Questions and Answers on a Minibinder for a DUF4164 Family Protein

The target is a DUF4164 family protein from a Gemmatimonadota bacterium; the stretch used here may be one domain of it. The binder is a 76-residue minibinder. Everything said here about structure or binding is computed by prediction and not measured in a laboratory, so whether any design truly binds is unknown.

Target sequence: MSNRGGERSAASHVPALAPLETAVERAIEEVRAVRERAAEAEARAERNEQLLRQFVDGREDPGALASRVAELEAENEGLRARIEQGRESVDRILASIRFLEERR
Starting binder sequence: PSPLEENRRRYRRLIDQLAASLAANEEAVAAIEARREAGDDDDDDDDDEEDERTLAKASANLDELQRKLDEMEKVL

Predicted starting complex, target first:
Amino acid sequence: MSNRGGERSAASHVPALAPLETAVERAIEEVRAVRERAAEAEARAERNEQLLRQFVDGREDPGALASRVAELEAENEGLRARIEQGRESVDRILASIRFLEERR
Amino acid sequence: PSPLEENRRRYRRLIDQLAASLAANEEAVAAIEARREAGDDDDDDDDDEEDERTLAKASANLDELQRKLDEMEKVL
Repeated sequence: MSNRGGERSAASHVPALAPLETAVERAIEEVRAVRERAAEAEARAERNEQLLRQFVDGREDPGALASRVAELEAENEGLRARIEQGRESVDRILASIRFLEERR
Repeated sequence: PSPLEENRRRYRRLIDQLAASLAANEEAVAAIEARREAGDDDDDDDDDEEDERTLAKASANLDELQRKLDEMEKVL
């Protein structure tokens, strides 16, 4: 059994610290985390809205509408930021591909 | 479910799909980069041709991802 390089393996099953792979993994985790938080926030908001309607005389509360608009705008801005990050990643990977192709 | 919830679910699903495709293509490119950086096991011409095929496929996929990102930005 030769273990002369057993601690050094092919790059992908040890945290090889590849910057591109780490950045993509972080982006994927961030998208997943945002999805989970958004789902939980929507469930709480829906229940809270029902309770508030029971206690508020008017059904169209301007403060509640303003809060909902702000929440939607913040989520929209977050989605735009992820789109921009995706574009930057695409450009970066394409540049890596060109470099690899030129070196051969 | 409200129309706002449906709209948010649609955008989130599209972003999940794009992130998954980006990760798959980056992983393929990173594997080639890592093998060449390590430099330890081959001059095999078959590996070079496979690498070229993989890089061409990744490039085409990334061009399509770029178009989808442009479409998403217009919607938001």

The starting binder lays two helices against helical target residues running from about Leu72 to Leu100, with the target's Arg104 just beyond. On the binder's first helix, Leu4, Tyr11, Ile15, Leu22 and Val29 form a greasy stripe over target residues such as Leu72, Leu79, Val90 and Ile97. Its second helix adds Leu55, Leu62, Leu69 and Met72. Charged binder residues work around this stripe: Arg8 pairs with target Glu42, Arg12 with Glu75, and both Asp70 and Glu73 with Arg87. Each design below changes three binder residues of the baseline, the best design so far.

If A23R + L69N + E73K were made, would binding to the target suffer?
Prediction: Yes, binding would suffer badly, and the baseline stays. Binder Ala23 has no steady target contact, Leu69 packs on target Ile83, Gly86 and Arg87, and Glu73 pairs with Arg87. With the edits, the model finds no pose it trusts, so no new contacts can be read. One likely factor is that Lys73 brings a positive charge toward the positive Arg87.

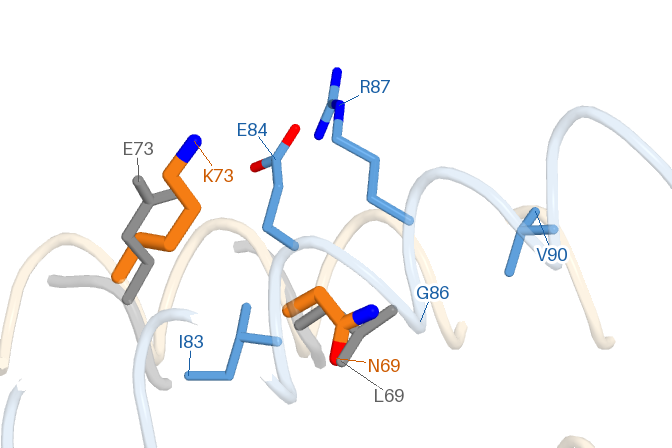
L69N and E73K in close-up, with the old side chains gray, the new ones orange and target residues Ile83, Glu84, Gly86, Arg87 and Val90 blue. These views use one predicted model apiece and draw its polar contacts as dashes; a bond that most other predictions lack is treated as absent in the text.

Would R36Q + A58V + L76E disrupt binding to the target?
Prediction: Yes, binding is strongly disrupted, and the baseline is unchanged. Binder Arg36 hydrogen-bonds to the backbone of target Leu100, though it also sits near the like-charged Arg104. Ala58 only grazes Ile97, while Leu76 packs on Leu79 and Arg80. The edited complex has no dependable pose. Putting a charged Glu76 where a greasy side chain meets Leu79 may contribute.

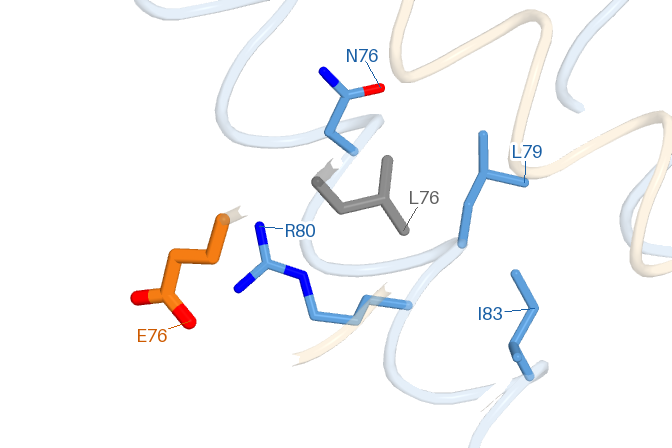
L76E in close-up, with target residues Asn76, Leu79, Arg80 and Ile83.

Is I15Y + E26R + L69M likely to be harmful to binding?
Prediction: Yes, likely very harmful, so the baseline stands. In the baseline, binder Ile15 packs on target Leu79, Glu26 on Ile93, and Leu69 on Ile83, Gly86 and Arg87. After the edits the model cannot place the binder reliably. Met69 is still greasy, and the contacts don't show which edit matters most.

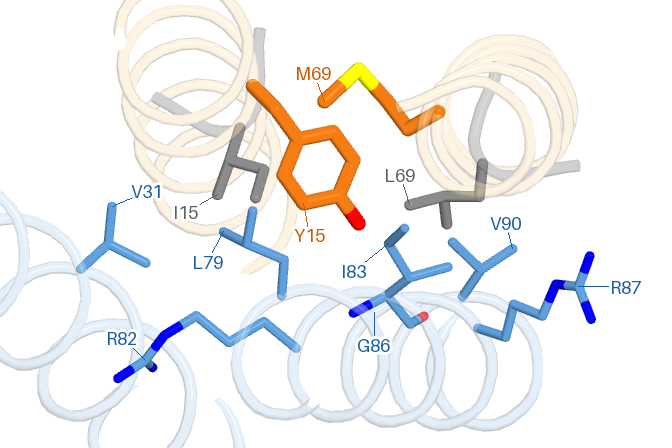
L69M and I15Y, the variant laid onto the earlier design's pose, with target residues including Leu79, Arg82, Ile83 and Arg87.

Would you be able to tell me whether L55F + S59F + D70N damages the interface between this binder and the target?
Prediction: Yes, binding likely suffers a great deal, and the edits are dropped. Binder Leu55 packs on target Ile97 and Leu100, Ser59 lightly brushes Leu94 and Ile97, and Asp70 pairs with Arg87. The new design yields no trustworthy placement. Asn70 carries no charge, so losing the pairing with Arg87 is a plausible part of the cost.

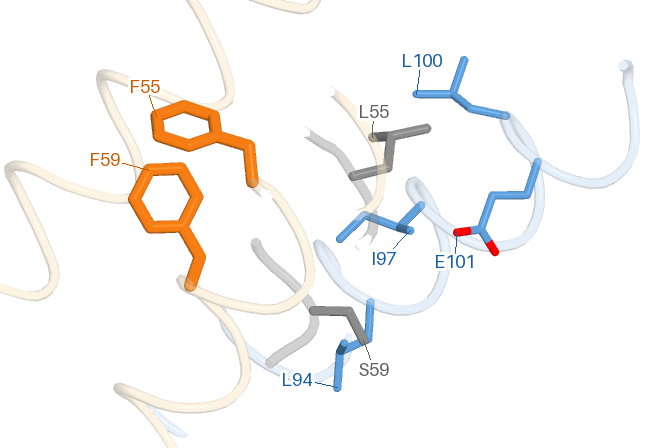
L55F and S59F, the variant laid onto the earlier design's pose, with target residues Leu94, Ile97, Leu100 and Glu101.

If E26L + R36E + D70Y were made, would binding to the target suffer?
Prediction: Yes, binding would suffer heavily, and the baseline is kept. Binder Glu26 packs on target Ile93, Arg36 bonds to the backbone of Leu100 and packs on Arg104, and Asp70 pairs with Arg87. None of these contacts can be followed into the new design, whose pose is unreliable. Tyr70 is uncharged, so it cannot replace Asp70's salt bridge, which may be one reason.

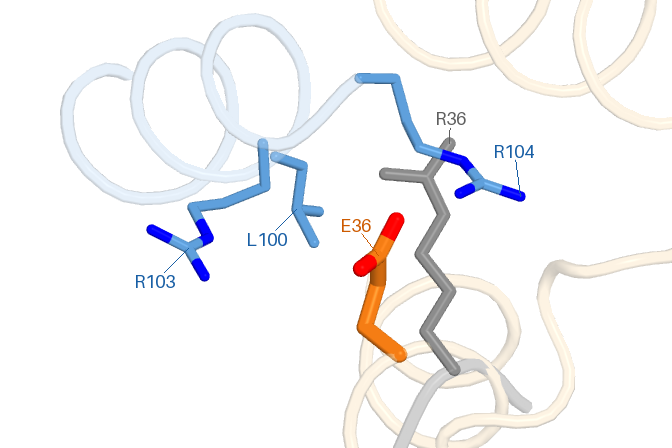
R36E, the variant laid onto the earlier design's pose, with target residues Leu100, Arg103 and Arg104.

Would E5D + R8N + D16T disrupt binding to the target?
Prediction: Yes, binding is disrupted, and the baseline holds its place. Here the pose is readable, though shifted. Binder Arg8 gives up its salt bridge with target Glu42 and its packing on Glu75; Asn8 packs on Leu79 instead. Asp5 now just grazes Leu72, where Glu5 had no steady contact, and residue 16 has none before or after. Asn's lack of charge probably accounts for the lost salt bridge.

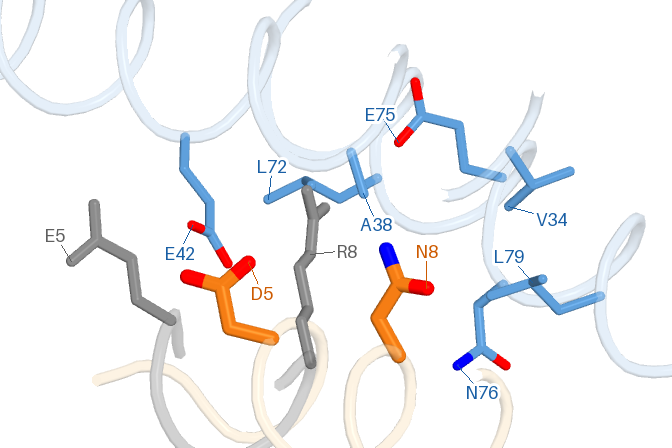
R8N and E5D in close-up, with target residues including Glu42, Leu72, Glu75, Asn76 and Leu79.

Is E26W + R36W + L62W likely to be harmful to binding?
Prediction: Yes, likely very harmful, and nothing is carried forward. Binder Glu26 packs on target Ile93, Arg36 bonds to the backbone of Leu100, and Leu62 packs on Val90, Ile93 and Leu94. With three tryptophans the model loses confidence in any arrangement. Their bulk may be hard to fit along this surface, though the three are not tested apart.

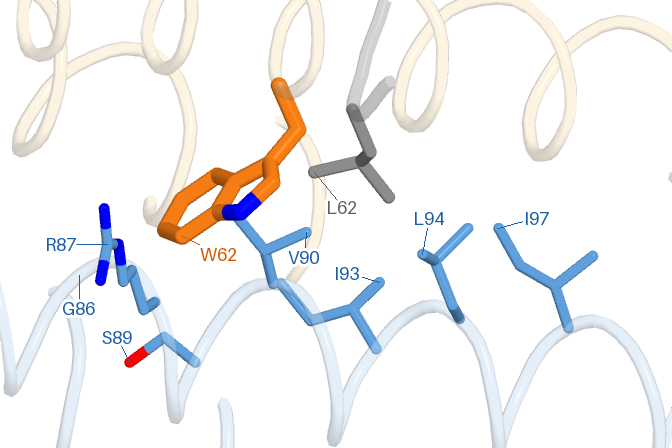
L62W, the variant laid onto the earlier design's pose, with target residues including Val90, Ile93, Leu94 and Ile97.

Would you be able to tell me whether A23Y + E33R + L76I damages the interface between this binder and the target?
Prediction: Yes, binding likely suffers severely, and the baseline remains. Binder Ala23 has no steady target contact, Glu33 packs on target Leu100, and Leu76 packs on Leu79 and Arg80 while its backbone bonds to Asn76. The variant has no reliable pose. L76I is a mild swap between greasy residues, and the contacts do not explain so large a drop.

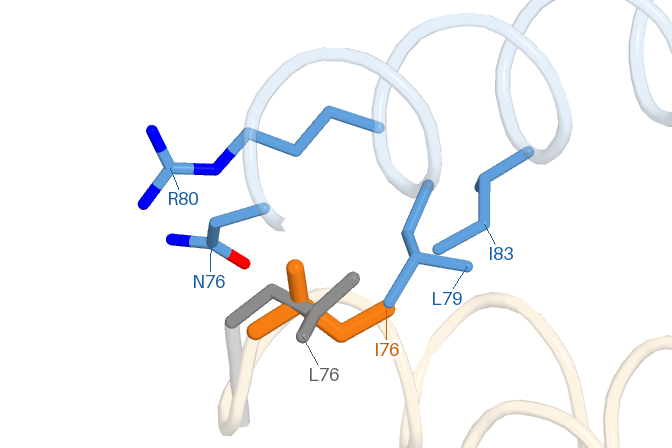
L76I, the variant laid onto the earlier design's pose, with target residues Asn76, Leu79, Arg80 and Ile83.

If L55I + S59L + L69F were made, would binding to the target suffer?
Prediction: Yes, binding would suffer greatly, so the baseline is retained. Binder Leu55 packs on target Ile97 and Leu100, Ser59 brushes Leu94 and Ile97, and Leu69 packs on Ile83, Gly86 and Arg87. The edited binder cannot be placed with confidence. All three new side chains are greasy, which suggests that greasiness alone does not secure this interface.

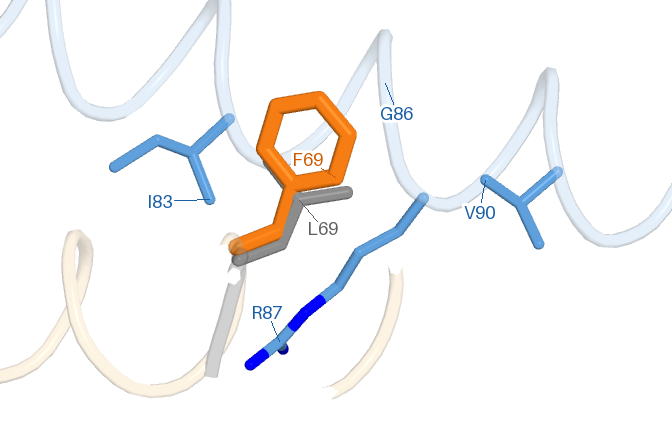
L69F, the variant laid onto the earlier design's pose, with target residues Ile83, Gly86, Arg87 and Val90.

Would R8M + D16E + E33Y disrupt binding to the target?
Prediction: Yes, binding is severely disrupted, and the baseline stays put. Binder Arg8 pairs with target Glu42, Asp16 has no steady contact, and Glu33 packs on Leu100. The changed design gives no pose to rely on. Met8 is uncharged and cannot form Arg8's salt bridge, a possible contributor.

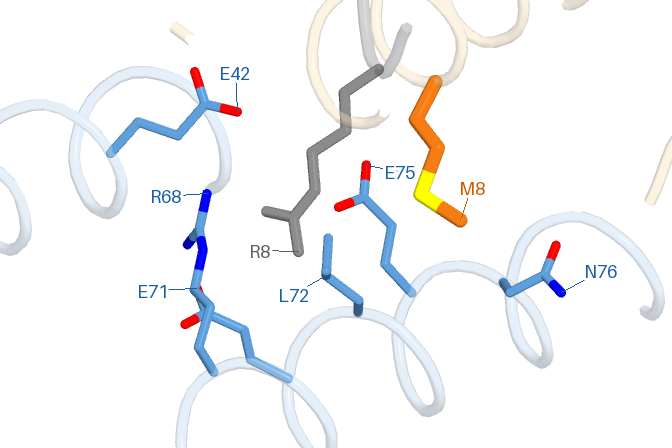
R8M, the variant laid onto the earlier design's pose, with target residues including Glu42, Leu72, Glu75 and Asn76.

Is I15L + E33A + S59K likely to be harmful to binding?
Prediction: No, likely highly beneficial, and all three edits enter the baseline. The pose shifts. Binder Leu15 packs on target Arg82, where Ile15 packed on Leu79; Ala33 keeps the packing on Leu100, and nearby Ile32 joins it. Ser59 only brushed the target, but Lys59 packs on Ile97 and forms a salt bridge with Glu101. That pairing of opposite charges may help, though no single edit can be credited.

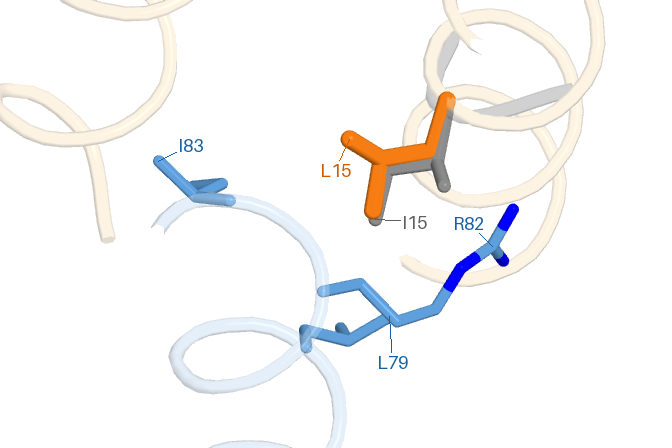
I15L, the old binder laid onto the new pose, with target residues Leu79, Arg82 and Ile83.

Would you be able to tell me whether L15Y + D16E + K59Q damages the interface between this binder and the target?
Prediction: Yes, binding likely suffers, and the baseline is not changed. Binder Tyr15 still packs on target Arg82 and adds a hydrogen bond to its backbone, while Glu16 keeps Asp16's salt bridge with Arg82. Gln59, however, merely grazes Glu101, and binder Arg8 loses its salt bridge with Glu75. Uncharged Gln cannot replace Lys59's salt bridge, which probably matters.

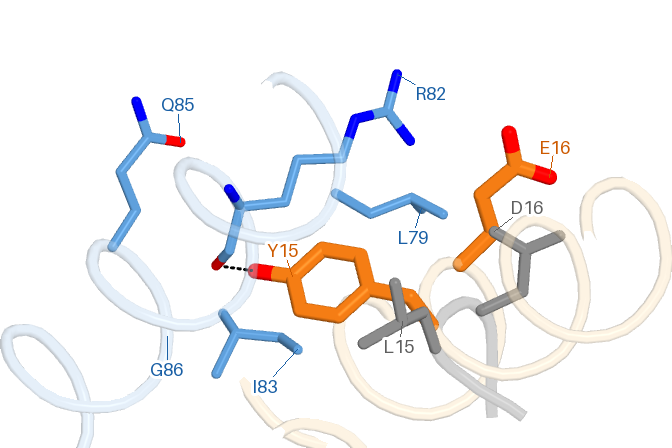
L15Y and D16E in close-up, with target residues including Leu79, Arg82 and Ile83.

If E26R + I32A + A58T were made, would binding to the target suffer?
Prediction: Yes, binding would suffer sharply, and the edits are discarded. In the current baseline, binder Glu26 pairs with target Arg92 and packs on Ile93, Ile32 packs on Leu100, and Ala58 lightly meets Ile97. The edited complex has no credible pose. Arg26 would set positive charge against positive Arg92, a likely source of trouble.

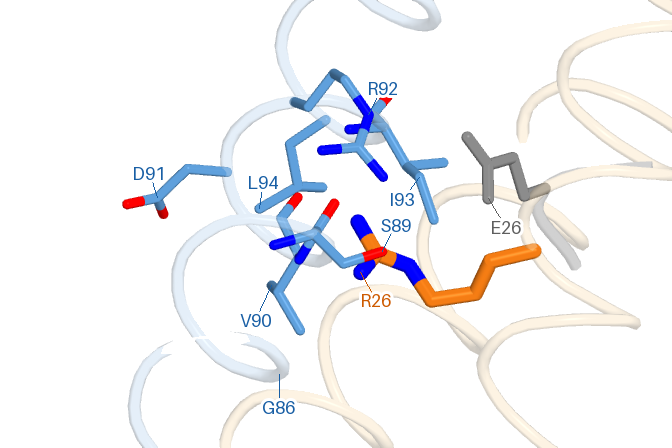
E26R, the variant laid onto the earlier design's pose, with target residues including Asp91, Arg92, Ile93 and Leu94.

Would E64L + D70L + E73M disrupt binding to the target?
Prediction: Yes, binding is disrupted, and the baseline persists. Binder Leu64 gains packing on target Glu21, Leu70 packs on Arg87, and Met73 packs on Arg80, Ile83 and Glu84. Yet the salt bridges from Asp70 and Glu73 to Arg87 are both gone, and Ile32 loses Leu100. The extra greasy contact apparently does not make up for the lost charge pairs.

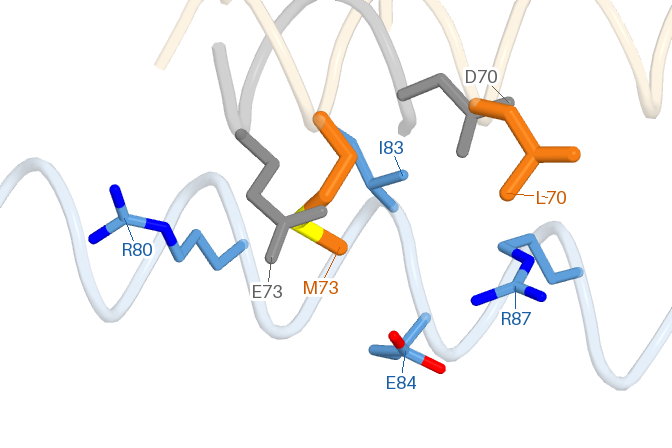
E73M and D70L in close-up, with target residues Arg80, Ile83, Glu84 and Arg87.

Is D47E + A58V + L65I likely to be harmful to binding?
Prediction: No, likely beneficial, and all three edits join the baseline. Binder Val58 packs on target Ile97, which Ala58 only grazed. Ile65 lightly touches Val90, and residue 47 stays clear of the target. The pose shifts, with Val29 gaining Ser96 while Leu55 loses Leu100. Val's larger greasy side chain may help at Ile97, but the edits are not separated.

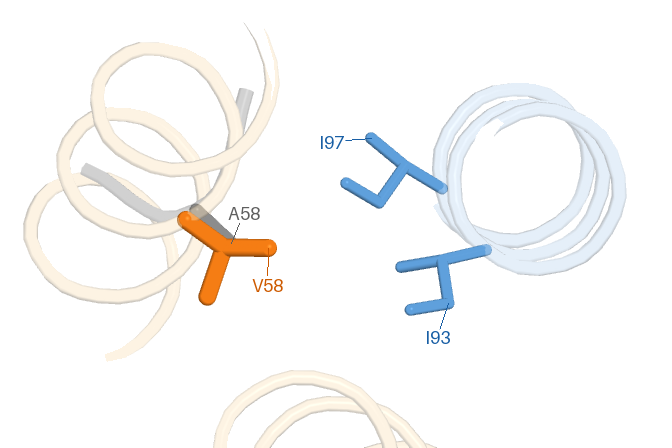
A58V in close-up, with target residues Ile93 and Ile97.

Would you be able to tell me whether E5D + R8N + Q66L damages the interface between this binder and the target?
Prediction: No, binding likely holds at about the same level, so the baseline is kept as it is. Binder Asp5 gains a salt bridge with target Arg68, and Leu66 packs on Arg87 and Val90, which Gln66 barely met. Against that, Asn8 packs on Glu75 but loses Arg8's hydrogen bond to Asn76, and Leu22 loses Val90. Gains and losses seem to balance in a shifted pose.

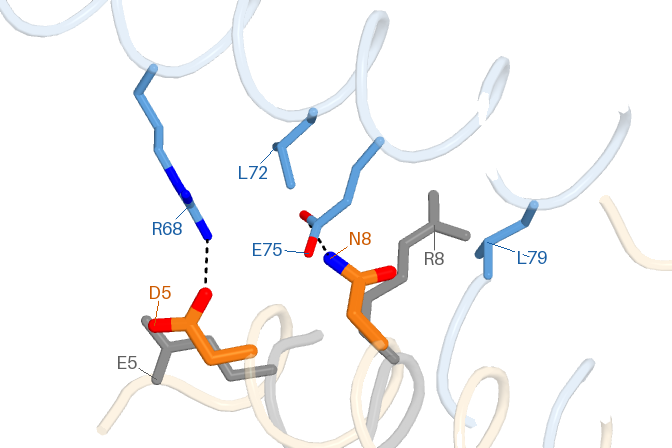
R8N and E5D, the old binder laid onto the new pose, with target residues Arg68, Leu72, Glu75 and Leu79.

If D16Q + V58L + I65A were made, would binding to the target suffer?
Prediction: Yes, binding would suffer substantially, and the baseline survives. Binder Gln16 only grazes target Arg82, where Asp16 formed a salt bridge. Leu58 touches Ile97 more weakly than Val58, Ala65 loses Val90, and Arg12 loses its salt bridge with Glu75. Gln's missing charge is a likely part of the cost.

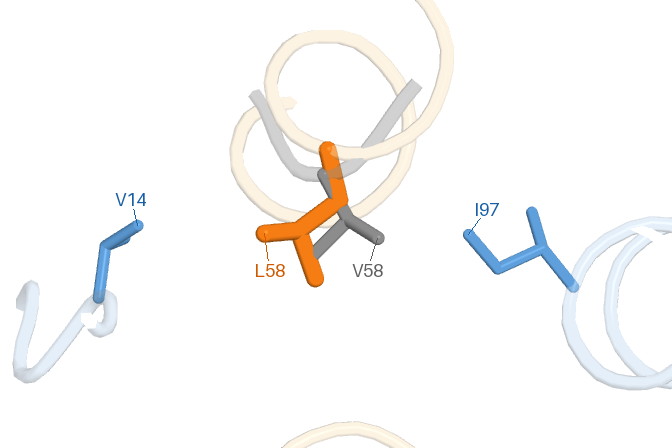
V58L, the old binder laid onto the new pose, with target residues Val14 and Ile97.

Would L15D + E26Y + D48Q disrupt binding to the target?
Prediction: Yes, binding is strongly disrupted, and the baseline is left alone. Binder Asp15 gains a salt bridge with target Arg82, but Asp16 loses its own with that residue. Tyr26 keeps Ile93 but not the salt bridge with Arg92, Gln48 loses a faint touch on Arg104, and Arg12 no longer pairs with Glu75. The one charge pair gained probably does not repay those lost.

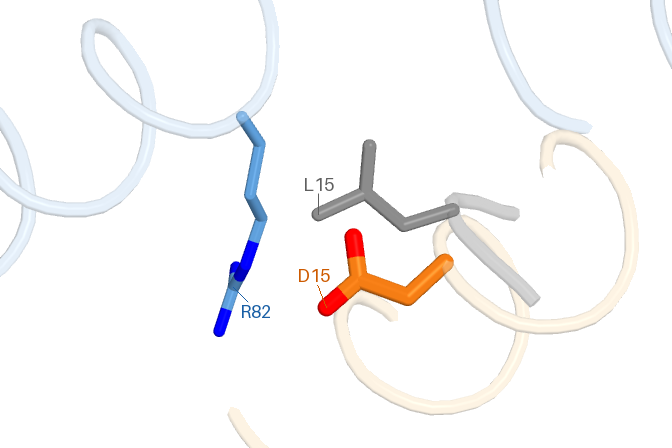
L15D, the old binder laid onto the new pose, with target residue Arg82.

Is I32V + R36K + E73Q likely to be harmful to binding?
Prediction: Yes, likely harmful, and the baseline stays. Binder Val32 still packs on target Leu100, but Lys36 only grazes it, without Arg36's hydrogen bond to its backbone. Gln73 barely meets Ile83 and Arg87, Tyr11 loses Leu79, and Val29 loses Ser96. Gln73 is uncharged, which fits the lost salt bridge with Arg87.

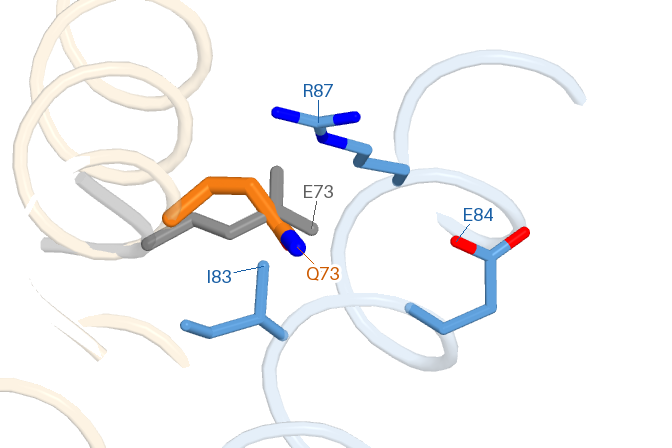
E73Q in close-up, with target residues Ile83, Glu84 and Arg87.

The best design overall is therefore the start plus I15L + E33A + S59K + D47E + A58V + L65I, predicted to bind far better than the start.

Final binder sequence: PSPLEENRRRYRRLLDQLAASLAANEEAVAAIAARREAGDDDDDDDEDEEDERTLAKVKANLDEIQRKLDEMEKVL

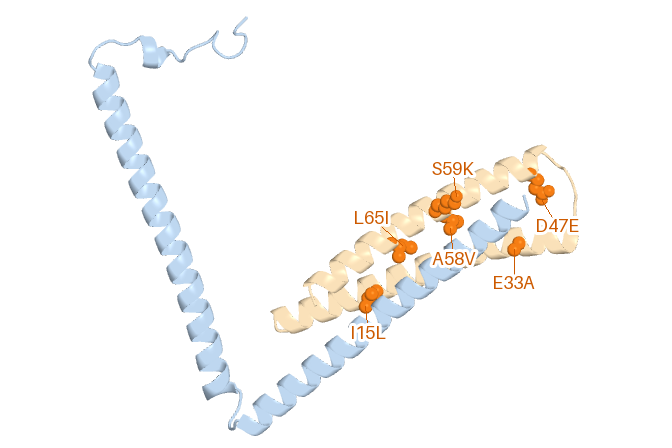
The whole final complex, with the target pale blue, the binder pale orange and the side chains that differ from the start shown as orange spheres.

What does this target want from a binder? The predictions favor a greasy stripe flanked by well-placed charges. Binder Leu22, Val29, Leu55, Val58, Leu62 and Leu69 cover the target from Ile83 to Ile97, and Ile32 and Ala33 reach Leu100. Fit seems to count as well as greasiness: designs with Phe or Met at 69, Phe or Ile at 55, or Trp at 62 all fare far worse, always alongside other edits. Val58 appears in both a losing and a winning design, so its value may depend on its company.

Around the stripe, the target's arginines favor acidic partners: binder Asp16 for Arg82, Asp70 and Glu73 for Arg87, and Glu26 for Arg92. Every design that removes the charge at 26, 70 or 73 is predicted to do worse. The target's acidic residues favor basic partners, Arg12 for Glu75 and Lys59 for Glu101. Arg36 is best left alone, since every replacement tried there loses. Position 8 is more forgiving, as Asn there appears once in a worse design and once in an equal one.

The predictions advise against reversing charge beside an arginine, trading salt bridges for extra grease, and adding bulky aromatics along the stripe. All these lessons stay tentative, because every design changes three residues at once and no edit is tested alone.